Nanobody mutations against HupJ

A loop tryptophan, flanked by hydrophobic side chains and a partly charged helix, marks this site on hydrogenase formation protein HupJ from Nitrobacteraceae. All structures and binding outcomes here are computed, and none is measured.

Target sequence: MTGGAPAPEADAVAWGELLAEGYREIGDRAMRDLPIYNDALGVEAVGFRRFNGSFVGIMVTPWFMNVVMPTSAMRERSGTSLRFRFPAGDIEFSVSEIGQMGRIASCSLFSPMFEFADMAAARATAEAALAELMLPEDSEEAARRREPATTPIDRRNFLRGALTERRE

Starting nanobody: EVQLVESGGGQVETGGSLRLSCQASGSTSSIFVNAWFRQRPGKEREFVATIDYLGDSITYGSSVKGRFTISRDNAKSTVYLQMNSLKPEDTAVYYCYAGTYSGKSWGQGTQVTVSS

Modelled complex:
Amino acid sequence: MTGGAPAPEADAVAWGELLAEGYREIGDRAMRDLPIYNDALGVEAVGFRRFNGSFVGIMVTPWFMNVVMPTSAMRERSGTSLRFRFPAGDIEFSVSEIGQMGRIASCSLFSPMFEFADMAAARATAEAALAELMLPEDSEEAARRREPATTPIDRRNFLRGALTERRE
Amino acid sequence: EVQLVESGGGQVETGGSLRLSCQASGSTSSIFVNAWFRQRPGKEREFVATIDYLGDSITYGSSVKGRFTISRDNAKSTVYLQMNSLKPEDTAVYYCYAGTYSGKSWGQGTQVTVSS
């Protein structure tokens, strides 16, 4: 439980880098041998910032792209997930505890990552997804994106992998 | 530190179904990914399916996509592989895999035999 003032932005970036290093170790120890590992990619923390008294950012790895937040919530035995309110709407997260990285709430955007040819493409998609998450549902920008020719899909579906429909 | 025990293998006719289970014990909180692999006689072990600990990230090998389903029950520390529409080429020893912070763990394997 956090009851103090929001952490400085540097703390959010530092937390993202701590997670990225942890995922690099996981990659080296367990994931590199699985065929879902995209060798063109590495691990990168993207856009970590303060949000509602906590942190949020996107973790890009060779095998997933997830929205991540720290959490004190215990992992539910019944499979119940957490919901967090974002400007774009309520987003469902699952809780994990990974070694010394602590408890992490995660929402999947992509798995596997083979549609990304390089980190630049993955990073650009992560940045776009984060911008979508922070765009209020009722804004003029969100309304333009829901026009029938381009985006009839629920915005949460966009965050869960609908980005392939927005190719350049 | 993580021990994996597969069960549910056996013989089944072409077109049939089987459900494999993989029960984990020991330091199960350290598991961040589970997978199934299989090995046909004389062949190298091949990937079948993977699921991360969150259940959000699921991927299948091309030869089983649409027919097999991986799932997990966190309360029981168990991962499942539901195999439908089985074919003779699915005959193999199926191995459970767990990726942990300290490395990899493999189960002993369970035989699946699909008869014509």
């Amino acid at each position: 439980m956090t009851g103090g003032a929001p952490a400085p932005e540097a703390d959010a970036v530092a937390w993202g880098e701590l997670l990225a290093e942890g995922y690099r170790e996981i990659g080296d120890r367990a994931m590199r041998d699985l065929p879902i590992y995209n060798d063109a990619l590495g691990v990168e923390a993207v856009g970590f910032r303060r949000f509602n008294g906590s942190f949020v950012g996107i973790m890009v790895t060779p095998w997933f792209m997830n929205v991540v937040m720290p959490t004190s919530a215990m992992r539910e035995r019944s499979g119940t997930s957490l919901r967090f309110r974002f400007p774009a709407g309520d987003i469902e997260f699952s809780v994990s505890e990974i070694g010394q990285m602590g408890r992490i709430a995660s929402c999947s955007l992509f798995s596997p990552m083979f549609e990304f040819a390089d980190m630049a493409a993955a990073r650009a998609t992560a940045e776009a997804a984060l911008a979508e998450l922070m765009l209020p549902e009722d804004s003029e920008e969100a309304a333009r994106r829901r026009e029938p020719a381009t985006t009839p899909i629920d915005r949460r579906n966009f965050l869960r992998g609908a980005l392939t429909e927005r190719r350049e | 530190e993580v021990q994996l025990v597969e069960s549910g293998g056996g013989q089944v006719e072409t077109g049939g179904s089987l459900r494999l289970s993989c029960q984990a014990s020991g330091s199960t909180s350290s598991i961040f990914v589970n997978a199934w692999f299989r090995q046909r006689p004389g062949k190298e072990r091949e990937f079948v399916a993977t699921i991360d600990y969150l259940g959000d990230s699921i991927t299948y090998g091309s030869s089983v996509k649409g027919r097999f389903t991986i799932s997990r029950d966190n309360a029981k520390s168990t991962v499942y592989l539901q195999m439908n529409s089985l074919k003779p080429e699915d005959t193999a020893v199926y191995y459970c895999y767990a990726g942990t912070y300290s490395g990899k763990s493999w189960g002993q394997g369970t035989q699946v035999t699909v008869s014509s």

Numbering is sequential along each chain, with no antibody scheme. Mutations are always in the binder, and each trial is made from, and compared with, the current lead.

Trial 1 combines V33W in CDR1 with T50Y and Y53E in CDR2. Val33 rests on target Met31, Thr50 on target Ile36, and Tyr53 hydrogen-bonds to target Arg75. The variant is predicted to bind more weakly and is dropped. It has no reliable pose, so crowding by the new rings is only a guess.

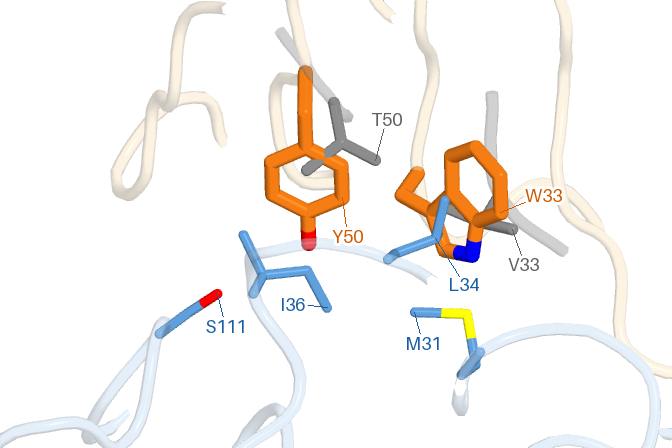
V33W and T50Y with target Met31, Leu34, Ile36 and Ser111, showing old side chains in gray, new ones in orange and target residues in blue. Here and below, any dashes link polar atoms that lie close in one sampled model; some don't hold up in repeat predictions, and the text doesn't count them.

Trial 2 makes Y101R in CDR3, where tyrosine packs against and hydrogen-bonds to target Glu25, and its backbone bonds to target Arg29. A large predicted gain makes this the current lead. Arg101 keeps the backbone bond and meets target Gly99. The pose shifts, bringing binder Leu54 against target Tyr23 and Phe64, with a backbone hydrogen bond to Asn66. The benefit may come largely from this reseating of CDR2.

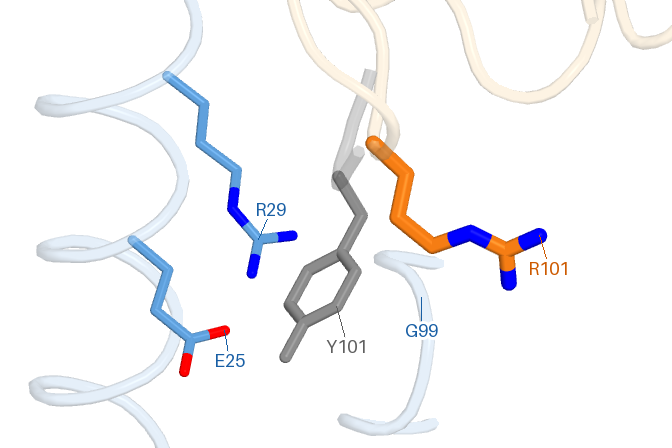
Y101R with target Glu25, Arg29 and Gly99.

Trial 3 tests L54F, D56L and R101K. Leu54 nestles among target Tyr23, Ile26, Trp63, Phe64 and Ile98, Asp56 grazes target Ser108 and Arg166, and Arg101 contacts target Arg29 and Gly99. Predicted binding is much weaker, and the lead stands. In a shifted pose, Leu56 reaches target Ser94 and Ser106, Lys101 keeps only its backbone bond, and Phe54 loses target Trp63, Phe64 and Asn66. The ring may fit poorly where leucine sits.

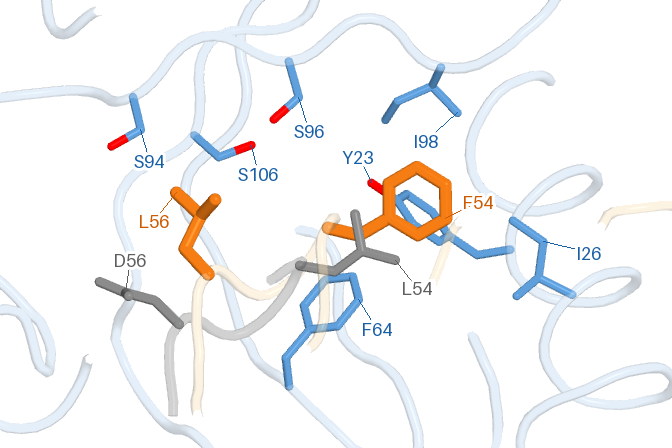
L54F and D56L with target Tyr23, Ile26, Phe64, Ser94, Ser96, Ile98 and Ser106.

Trial 4 pairs T59R in CDR2 with K104Q in CDR3. Thr59 touches target Ile36, and Lys104 forms a salt bridge with target Asp33. The pair is discarded after a large predicted loss. No dependable pose emerges, but glutamine cannot keep the salt bridge, and arginine may suit the hydrophobic neighbour poorly.

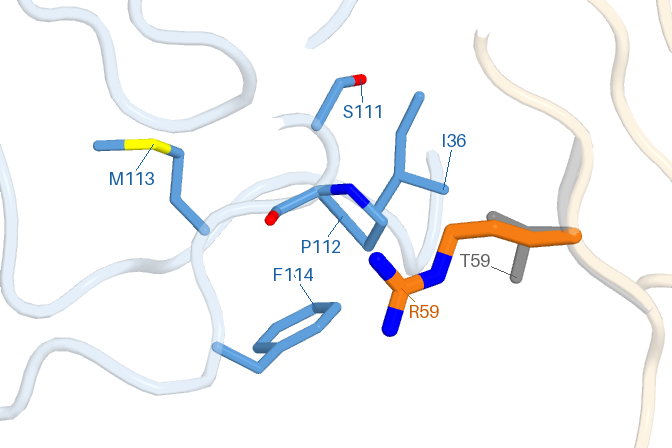
T59R overlaid on the earlier pose, with target Ile36, Ser111, Pro112, Met113 and Phe114.

Trial 5 introduces V33L and G99H. Val33 lies against target Met31 and Leu34, while Gly99 in CDR3 just brushes target Ala30. These mutations are predicted to diminish binding greatly and are not kept. The variant cannot be placed with confidence; both enlarge a residue where room may be scarce.

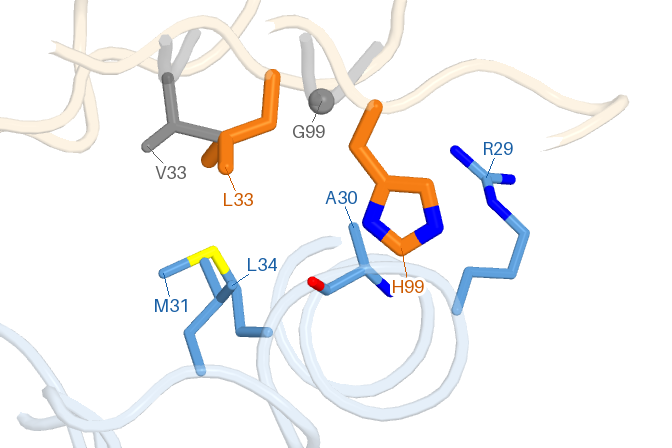
V33L and G99H with target Arg29, Ala30, Met31 and Leu34.

Trial 6 changes the same valine, on target Met31 and Leu34, through V33D alone. The predicted loss is large, so valine stays. There is no trustworthy pose, but burying a carboxylate against nonpolar side chains is probably costly.

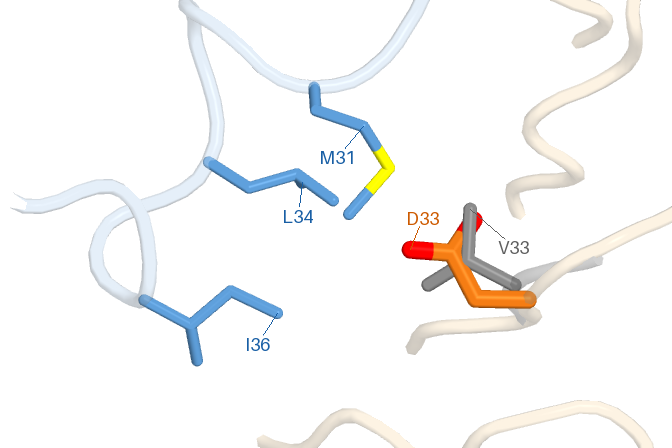
V33D overlaid on the earlier pose, with target Met31, Leu34 and Ile36.

Trial 7 combines D56F and R101K. Asp56 in CDR2 hardly reaches target Ser108 and Arg166, and Arg101 meets target Arg29 and Gly99. The variant is predicted to bind more tightly and becomes the current lead. Phe56 lies on target Ser94 and Ser106, while Lys101 runs along target Glu25 and Ile26, keeping its backbone bond. The ring plausibly covers strand surface that aspartate leaves unused, though neither mutation is isolated.

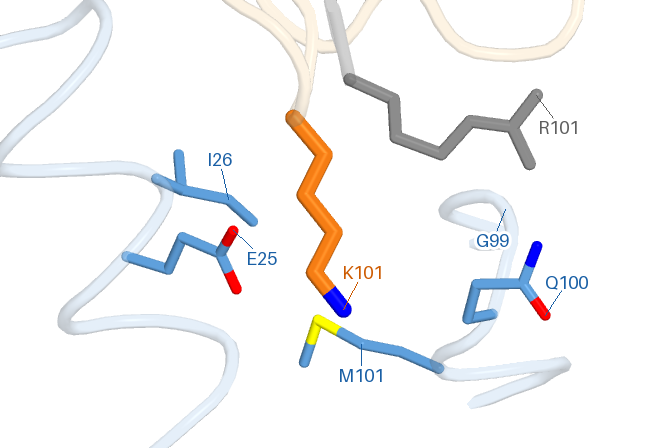
R101K with target Glu25, Ile26, Gly99, Gln100 and Met101.

Trial 8 makes S29V, S57F and K101R. Ser29 in CDR1 skims target Glu97, Ser57 in CDR2 hydrogen-bonds to target Ser111, and Lys101 contacts target Glu25, Ile26 and Arg29. A large predicted loss leaves the lead unchanged. Val29 stays peripheral and Arg101 gains a salt bridge to target Glu25, but Phe57 touches Ser111 without bonding. The pose shifts, and binder Leu54 loses target Tyr23. Replacing the small polar serine is a likely cause.

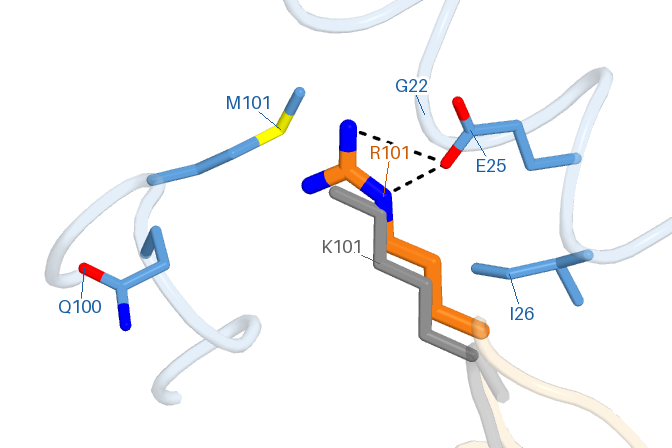
K101R with target Gly22, Glu25, Ile26, Gln100 and Met101.

Trial 9 tries S57M and K104L, at the serine bonded to target Ser111 and the lysine paired with target Asp33. This variant is predicted to bind far more weakly and is set aside. Met57 touches target Ser111 and Pro112, Leu104 touches target Ala30, and binder Phe32 and Lys101 lose helix contacts. Nonpolar packing apparently cannot replace the polar links.

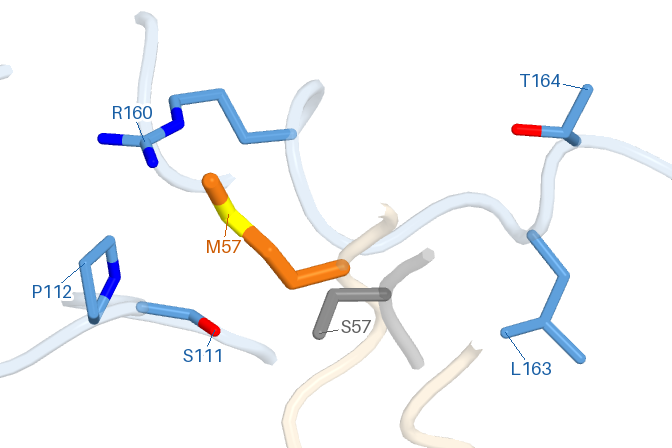
S57M with target Ser111, Pro112, Arg160, Leu163 and Thr164.

Trial 10 brings together F32V, T59W and K101R. Phe32 in CDR1 covers target Ile26, Ala30 and Met31, Thr59 touches target Ile36, and Lys101 lies along target Glu25 and Ile26. The set is predicted to boost binding and is carried forward. Val32 retains only Ile26, while Trp59 spans target Ile36, Pro112 and Phe114. Arg101 adds target Gly22, Met101 and a salt bridge to Glu25. Broader packing and charge pairing may both help, but their shares cannot be separated.

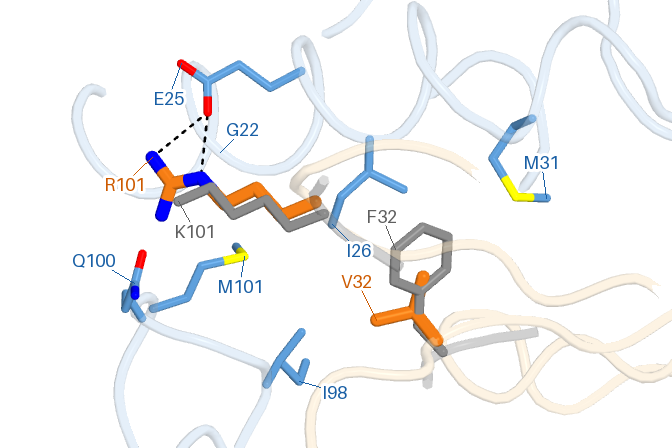
K101R and F32V with target Gly22, Glu25, Ile26, Met31, Ile98, Gln100 and Met101.

Trial 11 tests L54M, F56Y and Y97L. Leu54 sits among target Tyr23, Ile26, Phe64 and Ile98, Phe56 covers target Ser94 and Ser106, and Tyr97 in CDR3 hydrogen-bonds to target Asp33 and the Ala30 backbone. The lead stays, as the predicted loss is large. Tyr56 gains hydrogen bonds, but Met54 leaves the pocket for target Ser96, and Leu97 only grazes target Leu34. The vacated pocket and lost helix bonds probably outweigh the additions.

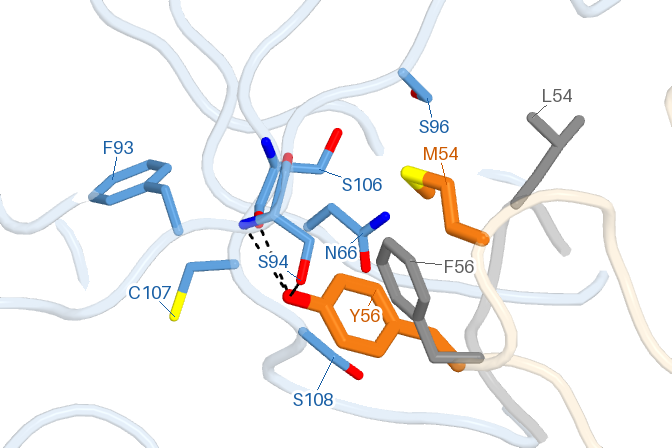
F56Y and L54M with target Asn66, Phe93, Ser94, Ser96, Ser106, Cys107 and Ser108.

Trial 12 applies L54Q and K104Y to the same pocket leucine and the lysine bridging to target Asp33. Much weaker binding is predicted, and neither is kept. Gln54 hydrogen-bonds to target Tyr23 but loses Ile26, while Tyr104 merely brushes target Arg29. Binder Arg101 also loses its backbone bond. A buried amide, the missing salt bridge or both could be responsible.

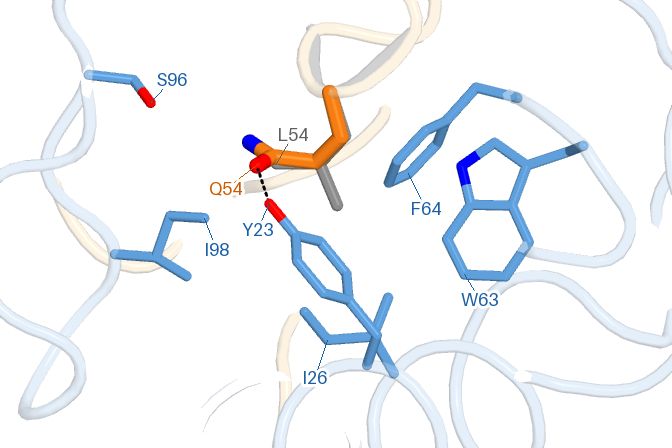
L54Q with target Tyr23, Ile26, Trp63, Phe64, Ser96 and Ile98.

Trial 13 makes S29K, where serine lightly touches target Glu97 and Gly99. Predicted binding is essentially unchanged, and the lead is retained. Lys29 forms no salt bridge with target Glu97, suggesting that this edge position contributes little.

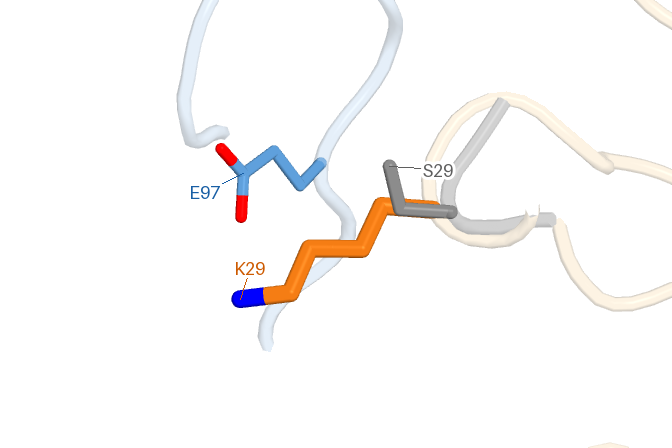
S29K with target Glu97.

Trial 14 pairs A35I with R101K. Ala35 in CDR1 scarcely meets target Leu34, and Arg101 contacts target Gly22, Glu25, Ile26, Arg29 and Met101. The result is a large predicted loss, and both are dropped. Ile35 now presses on target Leu34, which binder Val33 and Phe47 lose. Lys101 keeps the salt bridge but not the backbone bond. Since an earlier lead carries Lys101, crowding by isoleucine seems the likelier cause.

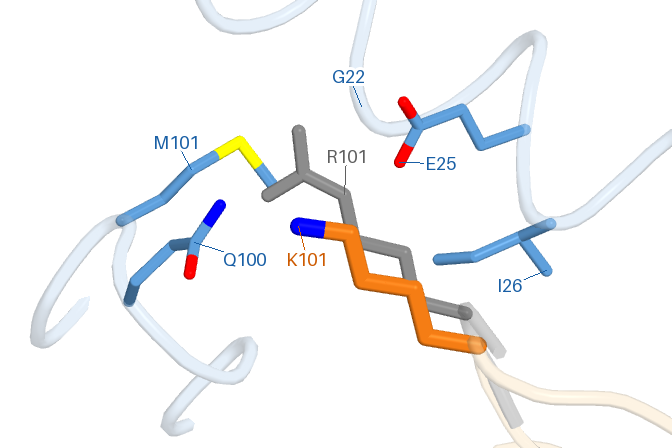
R101K with target Gly22, Glu25, Ile26, Gln100 and Met101.

Trial 15 restores starting residues with W59T and R101Y. Trp59 spans target Ile36, Pro112 and Phe114, and Arg101 pairs with target Glu25 along the helix. Predicted binding stays about level, so the lead remains. Thr59 touches only target Ile36, and Tyr101 keeps target Ile26 and the backbone bond to Arg29. The contacts do not explain why so little changes, which cautions against crediting trial 10 to tryptophan or arginine.

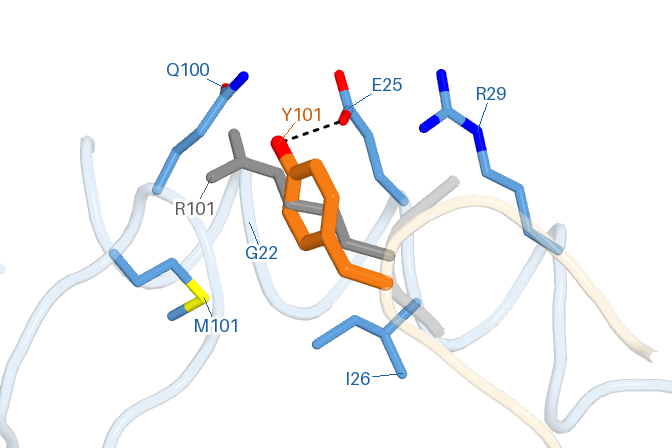
R101Y with target Gly22, Glu25, Ile26, Arg29, Gln100 and Met101.

The best design overall comes from trial 10. It carries F32V, D56F, T59W and Y101R, has a confidently modelled interface, and is predicted to bind far more tightly than the start.

Final nanobody: EVQLVESGGGQVETGGSLRLSCQASGSTSSIVVNAWFRQRPGKEREFVATIDYLGFSIWYGSSVKGRFTISRDNAKSTVYLQMNSLKPEDTAVYYCYAGTRSGKSWGQGTQVTVSS

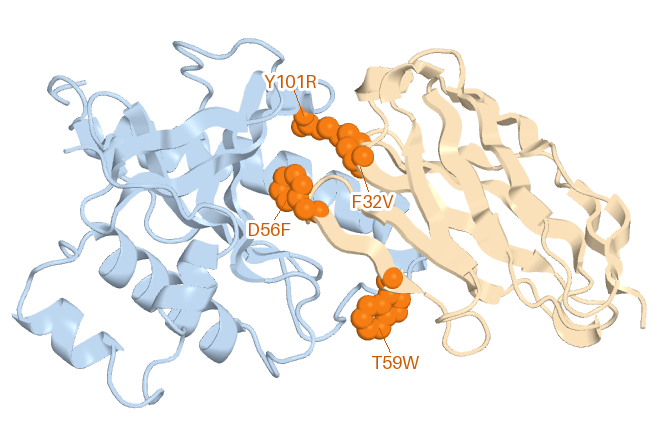
The final complex, with the target pale blue, the binder pale orange and side chains that differ from the start as orange spheres.

The predictions favor a CDR2 with leucine at 54 in the pocket of target Tyr23, Ile26, Phe64 and Ile98, phenylalanine at 56 over target Ser94 and Ser106, and a small hydrogen-bonding serine at 57 facing target Ser111. In CDR1 they favor compact nonpolar Val33 and Ala35 beside target Leu34. In CDR3 they favor Tyr97 and Lys104 as polar partners for target Asp33, and a backbone hydrogen bond from position 101 to target Arg29.

Arginine at binder position 101 gives a large predicted gain in the starting design, though lysine and tyrosine can serve in later combinations. Binder Trp59 widens the contact without appearing essential, and position 32 accepts valine. The predictions argue against charge at binder position 33, added bulk at 33, 35 or 57, replacing Leu54, and removing the charge at 104, although only the first of these is tested alone.